Student: The target is the bacterial large ribosomal subunit protein uL29: METKELRDMSADDLRNKRDALREEIAHLKLKKATSRLENPMSLKATKRDLARLETILREKTAAPK

The starting binder is an antibody Fv: VH: QVQLVQSGAEVKKPGSSVKVSCKASGGSFSNLAISWVRQAPGQGLEWMGWILPSNGKTNYAQKFQGRVIITADESSNTAYMELNSLKSEDTAVYYCAKQLIFELPYFGIVLPTPMDIWGQGTMVTVSS VL: DIVLTQTPLSLPVSLGDQASISCRSSQSLVNSFGNNLLHWYLQKPGQSPKLLIYKASRQRSGVPDRFSGSGSGTDFTLKISRVEAEDLGVYFCSQSLRANSQTFGAGTKLELK

Folding the sequences together gives this model.
């Protein structure tokens, strides 16, 4: 995951990317729950990407200005 | 502030090709698509395709498949749209626009936002 | 391709009027998580389109509060509560549900009577 690329994104773009990652994780979890997830590392990687994004988004939206 | 600046107007003959450039300033190409949209005089908007400059991946509207080539040079933050086998109905203003896009394992390529920053447009006139 | 049908195609108004523009989609524009991927643009004469409303009802930063979007699924509306001279031009709806096909409505020309 490119932290630099995330830091270059606007807060609105980060929220939209967050929403898409959340949608992805929900579907990967469904596939896992029905034993249809062929690559479990994709769920783990996507969760890590979301966590990194949420950290950066919190920093951008919590800053006093 | 992201800005998209396009190349100047062009006059072309039928059967030739045109290549329009779109230079981005004030931002990175990462996780962004550059979409191309055209508008014939007095007409509506037609989406032509997009490129992910970070990896060169493209998608083209079916109408333009086989005639349009979209490329990007990440080092210069410039995208290009080439339209081949020009006809008089290709006379239009051609716009580039910034759009958030990325690729996911399950959903594939997604467009979570609309085209939000547009270039100034490039008039292409095709006349015999 | 998802077809977007705008009505009316021409909307004559007086300044200060309320204006309402409809966009209907041939398919639902709702994704798996309830987001409506329908957007509204204004194109003033001689200018590129400018984004006003995205995801049906979300107002872009800097857009006046008199613009509002509503609707879901296949039926969407843009409202202008008090039309000003700067609001004149052509309004387009667009959809971005699928990455391989983005489409626009034919446009609604907002013009003085």
């Amino acid at each position: 995951m490119e932290t630099k690329e995330l830091r270059d994104m606007s807060a609105d773009d980060l929220r939209n990317k967050r929403d898409a990652l959340r949608e992805e994780i929900a579907h990967l979890k469904l596939k896992k729950a029905t034993s249809r997830l062929e690559n479990p590392m994709s769920l783990k990687a996507t969760k890590r990407d979301l966590a990194r994004l949420e950290t950066i988004l919190r920093e951008k939206t919590a800053a006093p200005k | 502030q992201v800005q998209l600046v396009q190349s100047g107007a062009e006059v072309k003959k039928p059967g030739s090709s045109v290549k329009v450039s779109c230079k981005a300033s004030g931002g990175s190409f990462s996780n962004l698509a550059i979409s191309w949209v055209r508008q014939a005089p007095g007409q509506g908007l037609e989406w032509m395709g997009w490129i992910l400059p970070s990896n060169g991946k493209t998608n083209y509207a079916q109408k333009f498949q086989g005639r349009v080539i979209i490329t990007a040079d990440e080092s210069s933050n410039t995208a290009y749209m080439e339209l081949n086998s020009l006809k008089s109905e290709d006379t239009a203003v051609y716009y580039c626009a910034k759009q958030l896009i990325f690729e996911l394992p399950y959903f594939g390529i997604v467009l979570p936002t609309p085209m939000d920053i547009w270039g100034q447009g490039t008039m292409v006139t095709v006349s015999s | 391709d998802i077809v977007l049908t705008q009505t009316p195609l021409s909307l004559p108004v007086s300044l200060g009027d309320q204006a309402s523009i409809s966009c209907r989609s041939s398919q639902s524009l709702v994704n798996s998580f309830g987001n409506n991927l329908l957007h509204w643009y204004l194109q003033k004469p001689g200018q590129s389109p400018k984004l006003l409303i995205y995801k049906a009802s979300r107002q872009r930063s800097g857009v006046p509060d008199r613009f509002s979007g509503s609707g879901s699924g296949t039926d969407f509306t843009l409202k202008i509560s008090r039309v000003e001279a700067e609001d004149l031009g052509v309004y387009f709806c667009s959809q971005s549900l699928r990455a391989n096909s983005q489409t626009f409505g034919a446009g609604t020309k907002l013009e003085l009577k």

Where do they meet?

Tutor: On a mostly helical surface rich in acidic residues. Heavy-chain residues carry H:, light-chain residues L: and target residues no prefix, with each chain numbered sequentially. CDR-H3 dominates: H:K98 forms a salt bridge with D13, H:F102 rests against K17 and A20, and H:Y106 and H:F107 reach E24 and H27. All structures and effects on binding here come from computer modelling rather than measurement.

Student: What does L:F33N, in CDR-L1, do in the first trial?

Tutor: Predicted binding is about the same, so the parent sequence, meaning the best design so far, stays. The phenylalanine lies against E23 and H27, but the asparagine cannot be placed reliably, so what replaces those contacts is unclear.

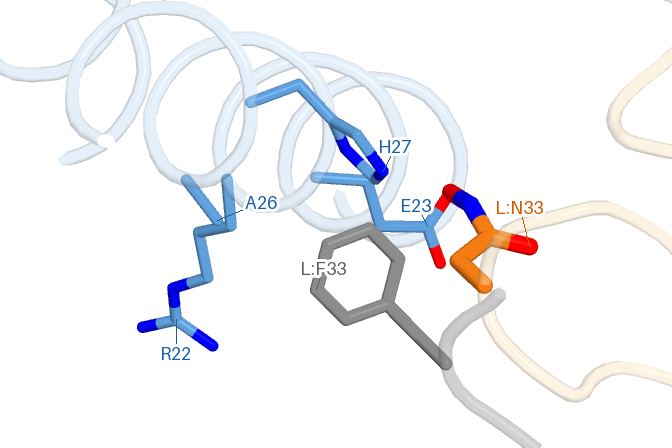
L:F33N near E23 and H27, with the old side chain gray, the new one orange and target residues blue. Throughout, dashed lines are the polar contacts of just the one model drawn; the text counts only contacts that most of the models share.

Student: How about H:F107Y with L:N31D and L:F33Y?

Tutor: The calculation finds little difference, and none is kept. H:Y107 preserves the phenylalanine's packing with E23, E24 and H27 and its backbone hydrogen bond to E24. L:Y33 retains E23 but loses H27, while neither L:N31 nor L:D31 engages the target steadily.

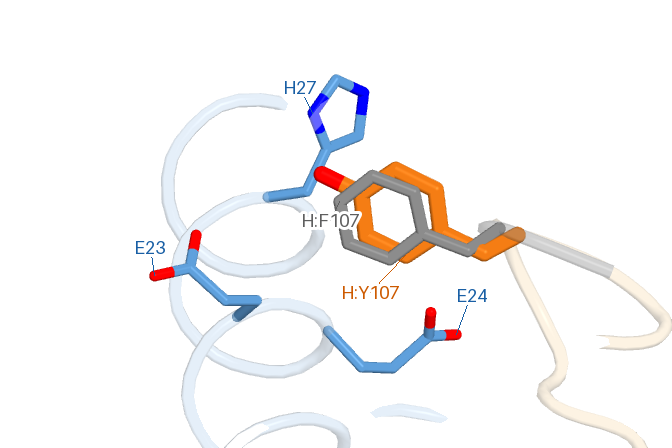
H:F107Y beside E23, E24 and H27.

Student: And L:F33L alone?

Tutor: It is expected to bind about as well as the parent sequence, which stands. Leucine still meets E23 and gives up H27, suggesting that the ring's contact with H27 contributes little.

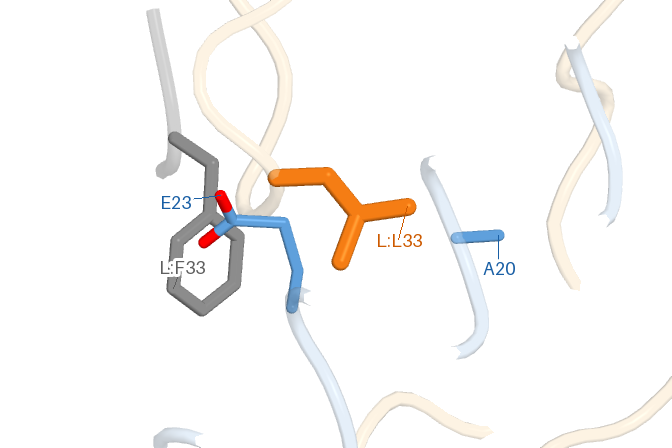
L:F33L near A20 and E23, with the old binder overlaid on the new pose.

Student: What comes of combining H:L100K, H:Y106R and L:S32Y?

Tutor: That variant is predicted to bind more weakly and is dropped. In the parent sequence, H:L100 touches D13, H:Y106 lies along H27 and K31, and L:S32 has no steady partner. Positive charges might seem suited to an acidic target, but they may cost useful packing. The new side chains' positions are uncertain, and no single mutation can be blamed.

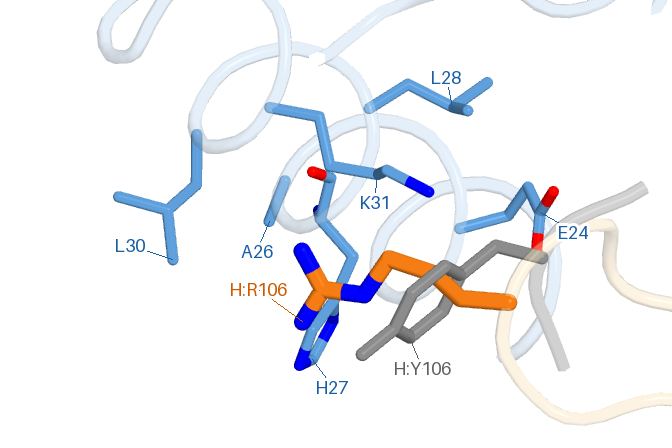
H:Y106R overlaid on the earlier design's pose, near E24, H27 and K31.

Student: Does H:F107H change anything?

Tutor: It is computed to be roughly neutral and is not adopted. Histidine stays against H27 and hydrogen-bonds to E24, but the packing with E23 and E24 goes, as does that of H:L104 with A20. A smaller, polar ring appears tolerable here.

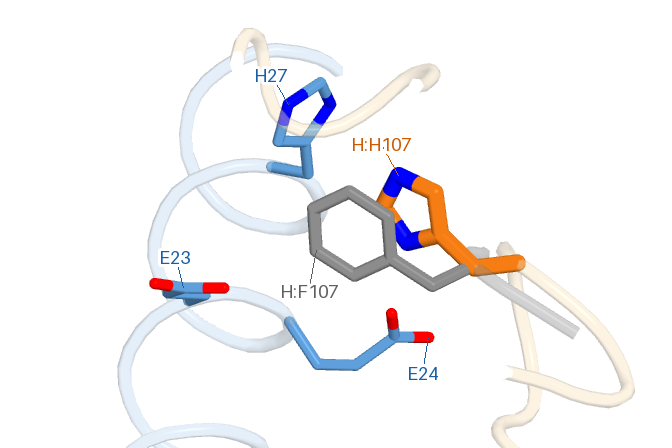
H:F107H alongside E23, E24 and H27.

Student: What about H:F29Y and H:N31D, in CDR-H1?

Tutor: The pair is predicted to bind far more tightly, giving a new parent sequence. H:F29 has no steady contact, whereas H:Y29 packs against E5 and M9 and hydrogen-bonds to D13, as its added hydroxyl allows. H:D31 exchanges the asparagine's hydrogen bond to E5 for a salt bridge with K17, despite sitting near the negative E5.

Elsewhere, the H:S30 backbone bonds to E5, H:F102 reaches N16 and L:K55 pairs with D19, while H:Y106 and H:F107 lose their backbone bonds to E24. The new polar pairings plausibly drive the gain, though the two mutations' shares cannot be separated.

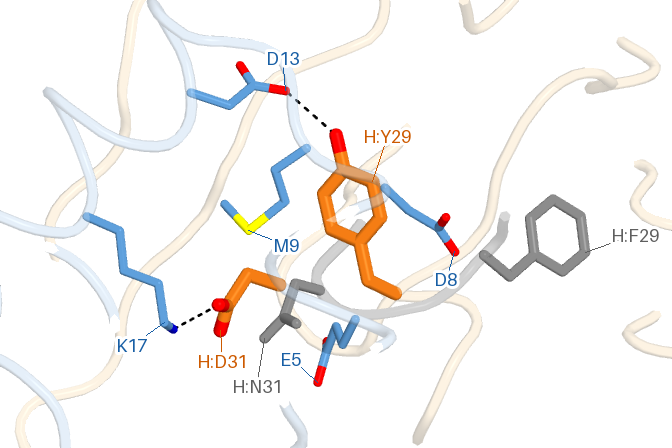
H:F29Y and H:N31D with E5, M9, D13 and K17.

Student: On that background, how do H:F107Y and L:S32L fare?

Tutor: They are disfavored by the calculation and left behind. H:F107 now lies against H27 and K31; tyrosine adds a hydrogen bond to H27 but loses K31. Serine and leucine at L:32 both merely graze H27. The lost K31 packing may matter, but this trial does not isolate it.

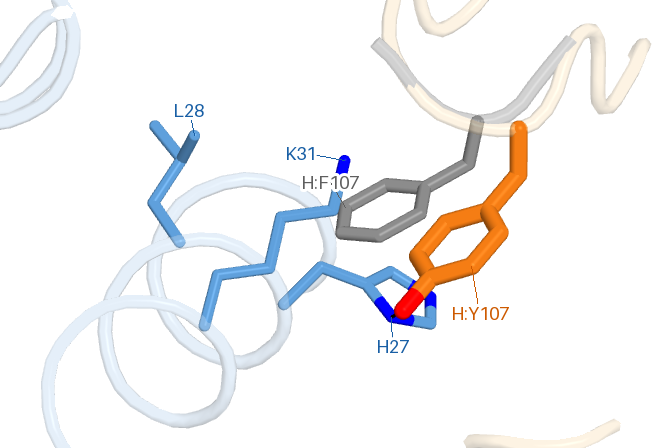
H:F107Y near H27, L28 and K31.

Student: What happens with H:K98D and L:R58H?

Tutor: Binding is predicted to weaken greatly, so the parent sequence stays. H:K98 bridges to D13, and aspartate there puts like charges together. In CDR-L2, L:R58 bridges to D19, while histidine finds no lasting contact. Together they suggest that these acidic residues need positive partners.

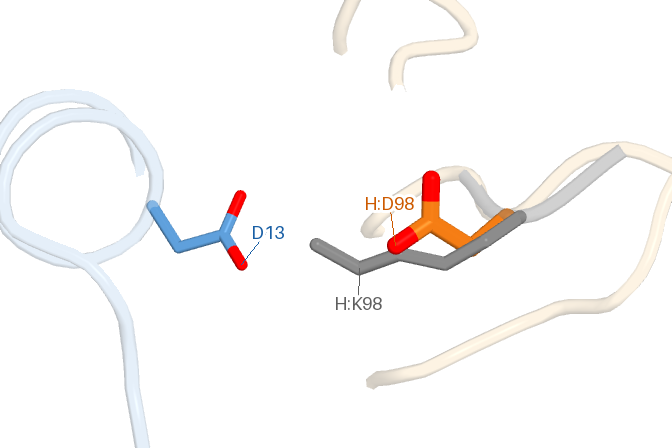
H:K98D next to D13.

Student: And H:D116Y, at the end of CDR-H3?

Tutor: It is computed to be highly unfavorable and is discarded. The aspartate sits close to D13, so removing its charge might look helpful, and the tyrosine has no dependable placement. The contacts do not explain this result; perhaps H:D116 supports the loop's shape.

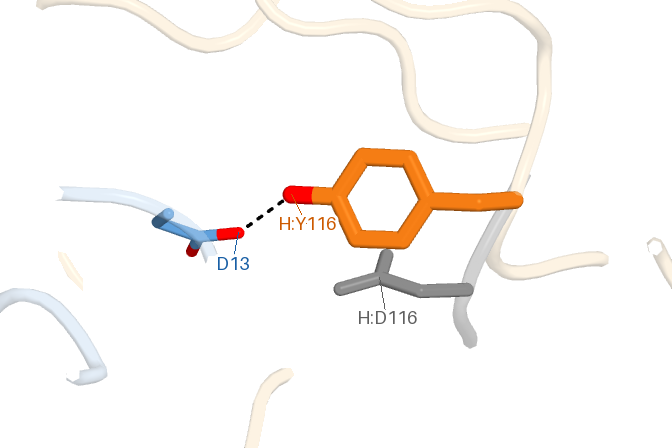
H:D116Y shown with D13.

Student: What does H:V110P do in the same loop?

Tutor: Predicted binding hardly moves, and valine stays. Neither residue contacts the target consistently. H:Y29 gains a hydrogen bond to the D8 backbone and L:F33 reaches A26, so extra contacts need not mean a better design.

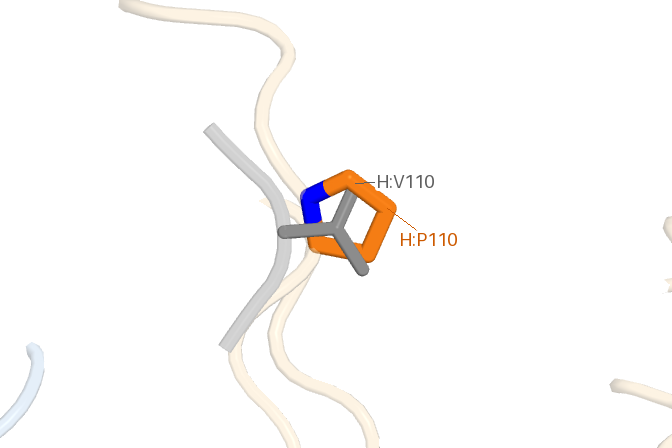
H:V110P, with no target residue near enough to draw.

Student: How does the trial with H:Y29H, L:F33R and L:N35T turn out?

Tutor: This variant is expected to be a much weaker binder and is set aside. It replaces the tyrosine that engages E5, M9 and D13, the phenylalanine against E23, and an asparagine without a steady partner. Losing H:Y29 is a plausible cause, but the mutations come together and none of the new residues is placed with confidence.

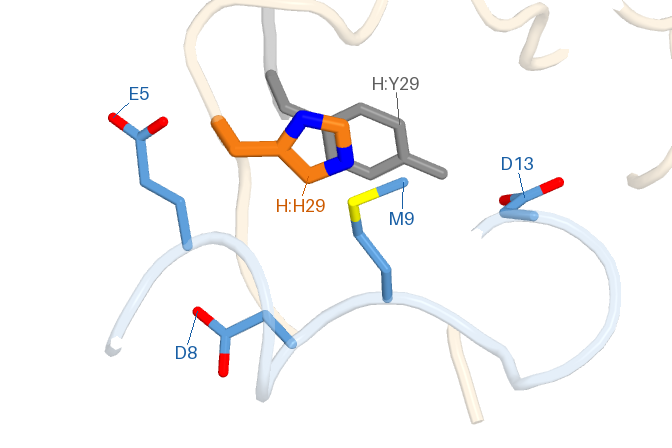
H:Y29H among E5, D8, M9 and D13.

Student: What about L:N35L by itself?

Tutor: It is predicted to strengthen binding and joins the parent sequence. Unlike the asparagine, this CDR-L1 leucine packs against D19. H:L111 also meets E23, L:Y54 meets N16, and H:Y29 bonds to the D8 backbone. Even charged residues have carbon surfaces, and leucine seems well shaped to cover that of D19.

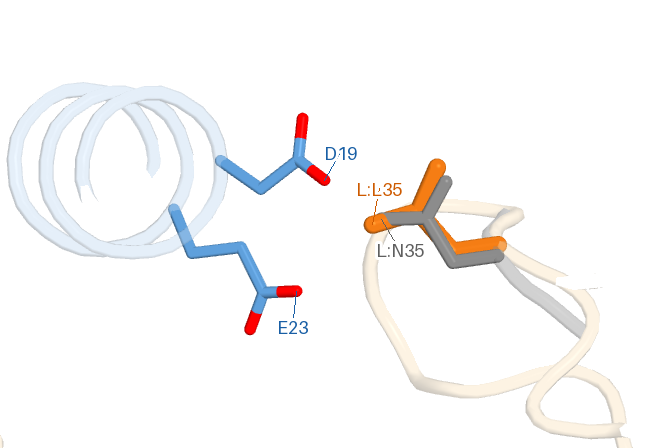
L:N35L beside D19 and E23.

Student: And L:Y54F with L:Q59R?

Tutor: The calculation disfavors them, so neither carries forward. The framework residue L:Y54 hydrogen-bonds to D12 and packs with D12 and N16; phenylalanine, lacking the hydroxyl, only brushes N16. L:R59 loses the glutamine's faint touch on D12. A looser hold on D12 is the likely cost.

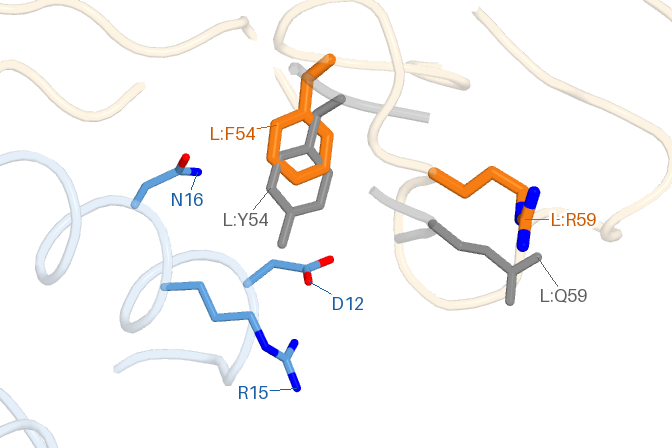
L:Y54F and L:Q59R near D12, R15 and N16.

Student: What is the effect of H:P53L, L:F33N and L:R60Y?

Tutor: The combination is favored by the calculation and becomes the parent sequence. In CDR-L2, L:Y60 packs against D12, which the arginine scarcely reaches. L:N33 keeps E23 but loses A26, and neighboring L:S32 gains a hydrogen bond to E23. Position H:53, in CDR-H2, has no steady contact either way. H:Y29 loses its packing with E5, and L:Y54 with N16. The broad ring against D12 may help, and L:F33N alone is neutral on the starting design, but the credit remains shared.

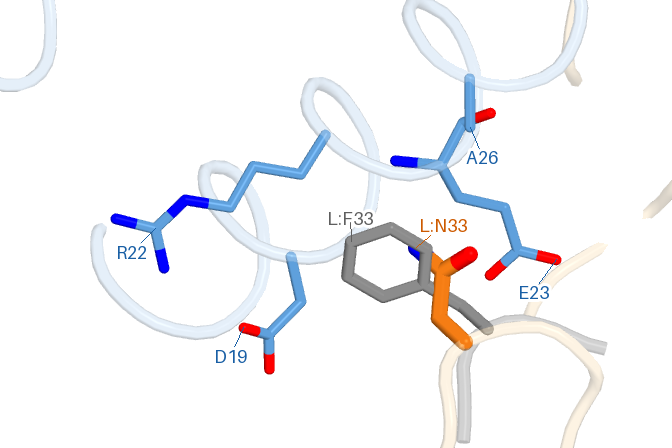
L:F33N with D19, R22, E23 and A26.

Student: How does L:L35E compare?

Tutor: It is predicted to bind far more weakly, so leucine remains. Glutamate replaces packing against D19 with a negative charge beside it, and L:Y54 loses its packing with D12. Repulsion is the natural inference.

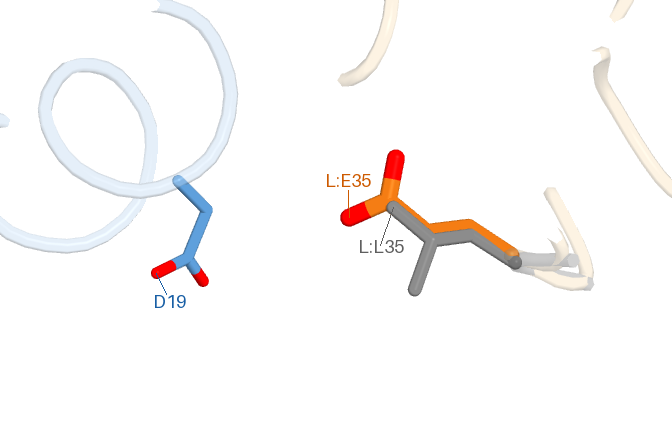
L:L35E near D19, with the old binder overlaid on the new pose.

Student: What of H:L104I, H:L111F and L:L35V?

Tutor: Together they are computed to be unfavorable and are not kept. H:I104 preserves the contacts with E23 and E24, but H:F111 keeps E23 while losing A20, and the shorter L:V35 hardly reaches D19. Although L:Y54 regains N16, the result suggests that shape and reach matter even among hydrophobic residues.

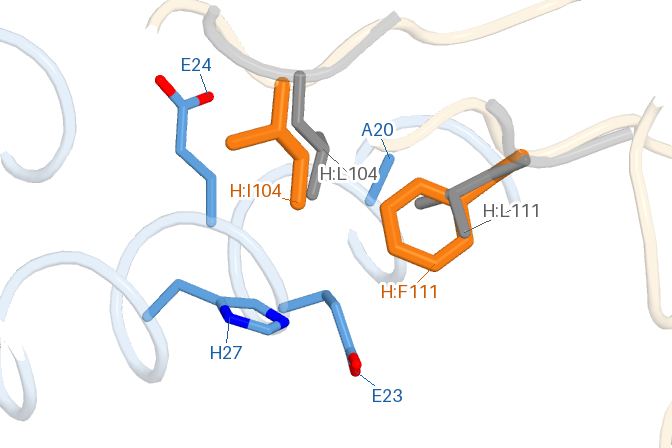
H:L104I and H:L111F near A20, E23, E24 and H27.

Student: And H:L111I with L:S32L?

Tutor: Expected binding is essentially unchanged, and the parent sequence stands. Isoleucine covers A20 and E23 as leucine does. L:L32 trades the serine's hydrogen bond to E23 for packing with A26 and H27, while L:N33 leaves E23 and bonds to the R22 backbone. These exchanges may cancel.

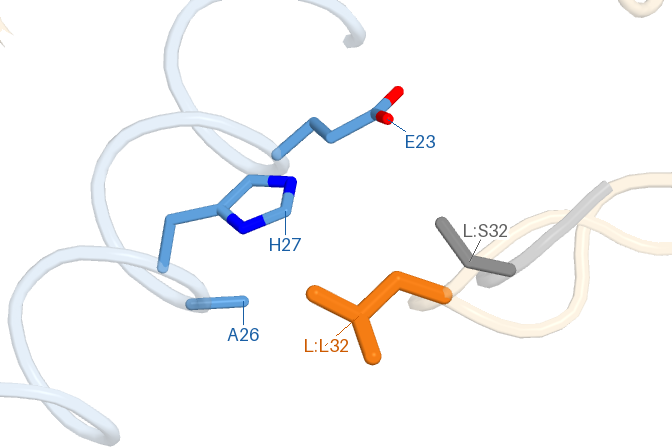
L:S32L beside E23, A26 and H27.

Student: Which design comes out best overall?

Tutor: The one carrying H:F29Y, H:N31D, H:P53L, L:F33N, L:N35L and L:R60Y. It is predicted to bind far more tightly than the start, with moderate confidence in its modelled interface: VH: QVQLVQSGAEVKKPGSSVKVSCKASGGSYSDLAISWVRQAPGQGLEWMGWILLSNGKTNYAQKFQGRVIITADESSNTAYMELNSLKSEDTAVYYCAKQLIFELPYFGIVLPTPMDIWGQGTMVTVSS VL: DIVLTQTPLSLPVSLGDQASISCRSSQSLVNSNGLNLLHWYLQKPGQSPKLLIYKASRQYSGVPDRFSGSGSGTDFTLKISRVEAEDLGVYFCSQSLRANSQTFGAGTKLELK

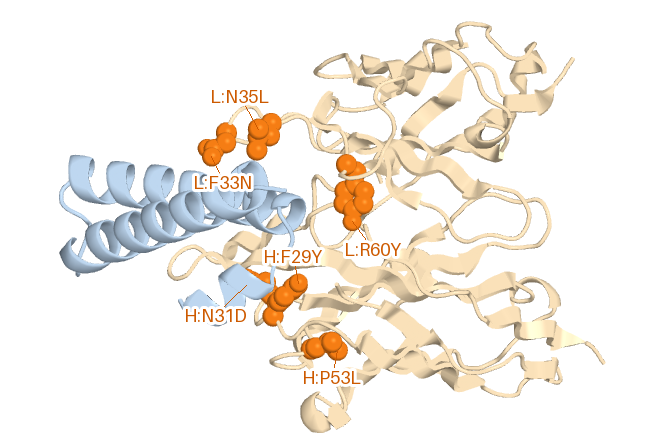
The final complex, with the target pale blue, the binder pale orange and side chains that differ from the start as orange spheres.

Student: What does this target want from a binder?

Tutor: The predictions favor matching charges locally: H:K98 opposite D13, L:K55 and L:R58 opposite D19, and H:D31 opposite K17. They favor tyrosines where a ring can pack or a hydroxyl can bond, with H:Y29 at D8 and M9, and L:Y54 and L:Y60 at D12. Leucine at L:35, against D19, is the one gain traced to a single mutation. CDR-H3 supplies nonpolar cover from N16 to K31, through residues including H:F102, H:L104, H:F107 and H:L111, while L:33 accepts several side chains.

They argue against an acidic residue at L:35 and against tyrosine in place of H:D116. With less certainty, because those mutations come in groups, they also disfavor removing the positive partners of D13 and D19, replacing H:Y29 or L:Y54, shortening L:L35, or putting positive charges at H:100 and H:106.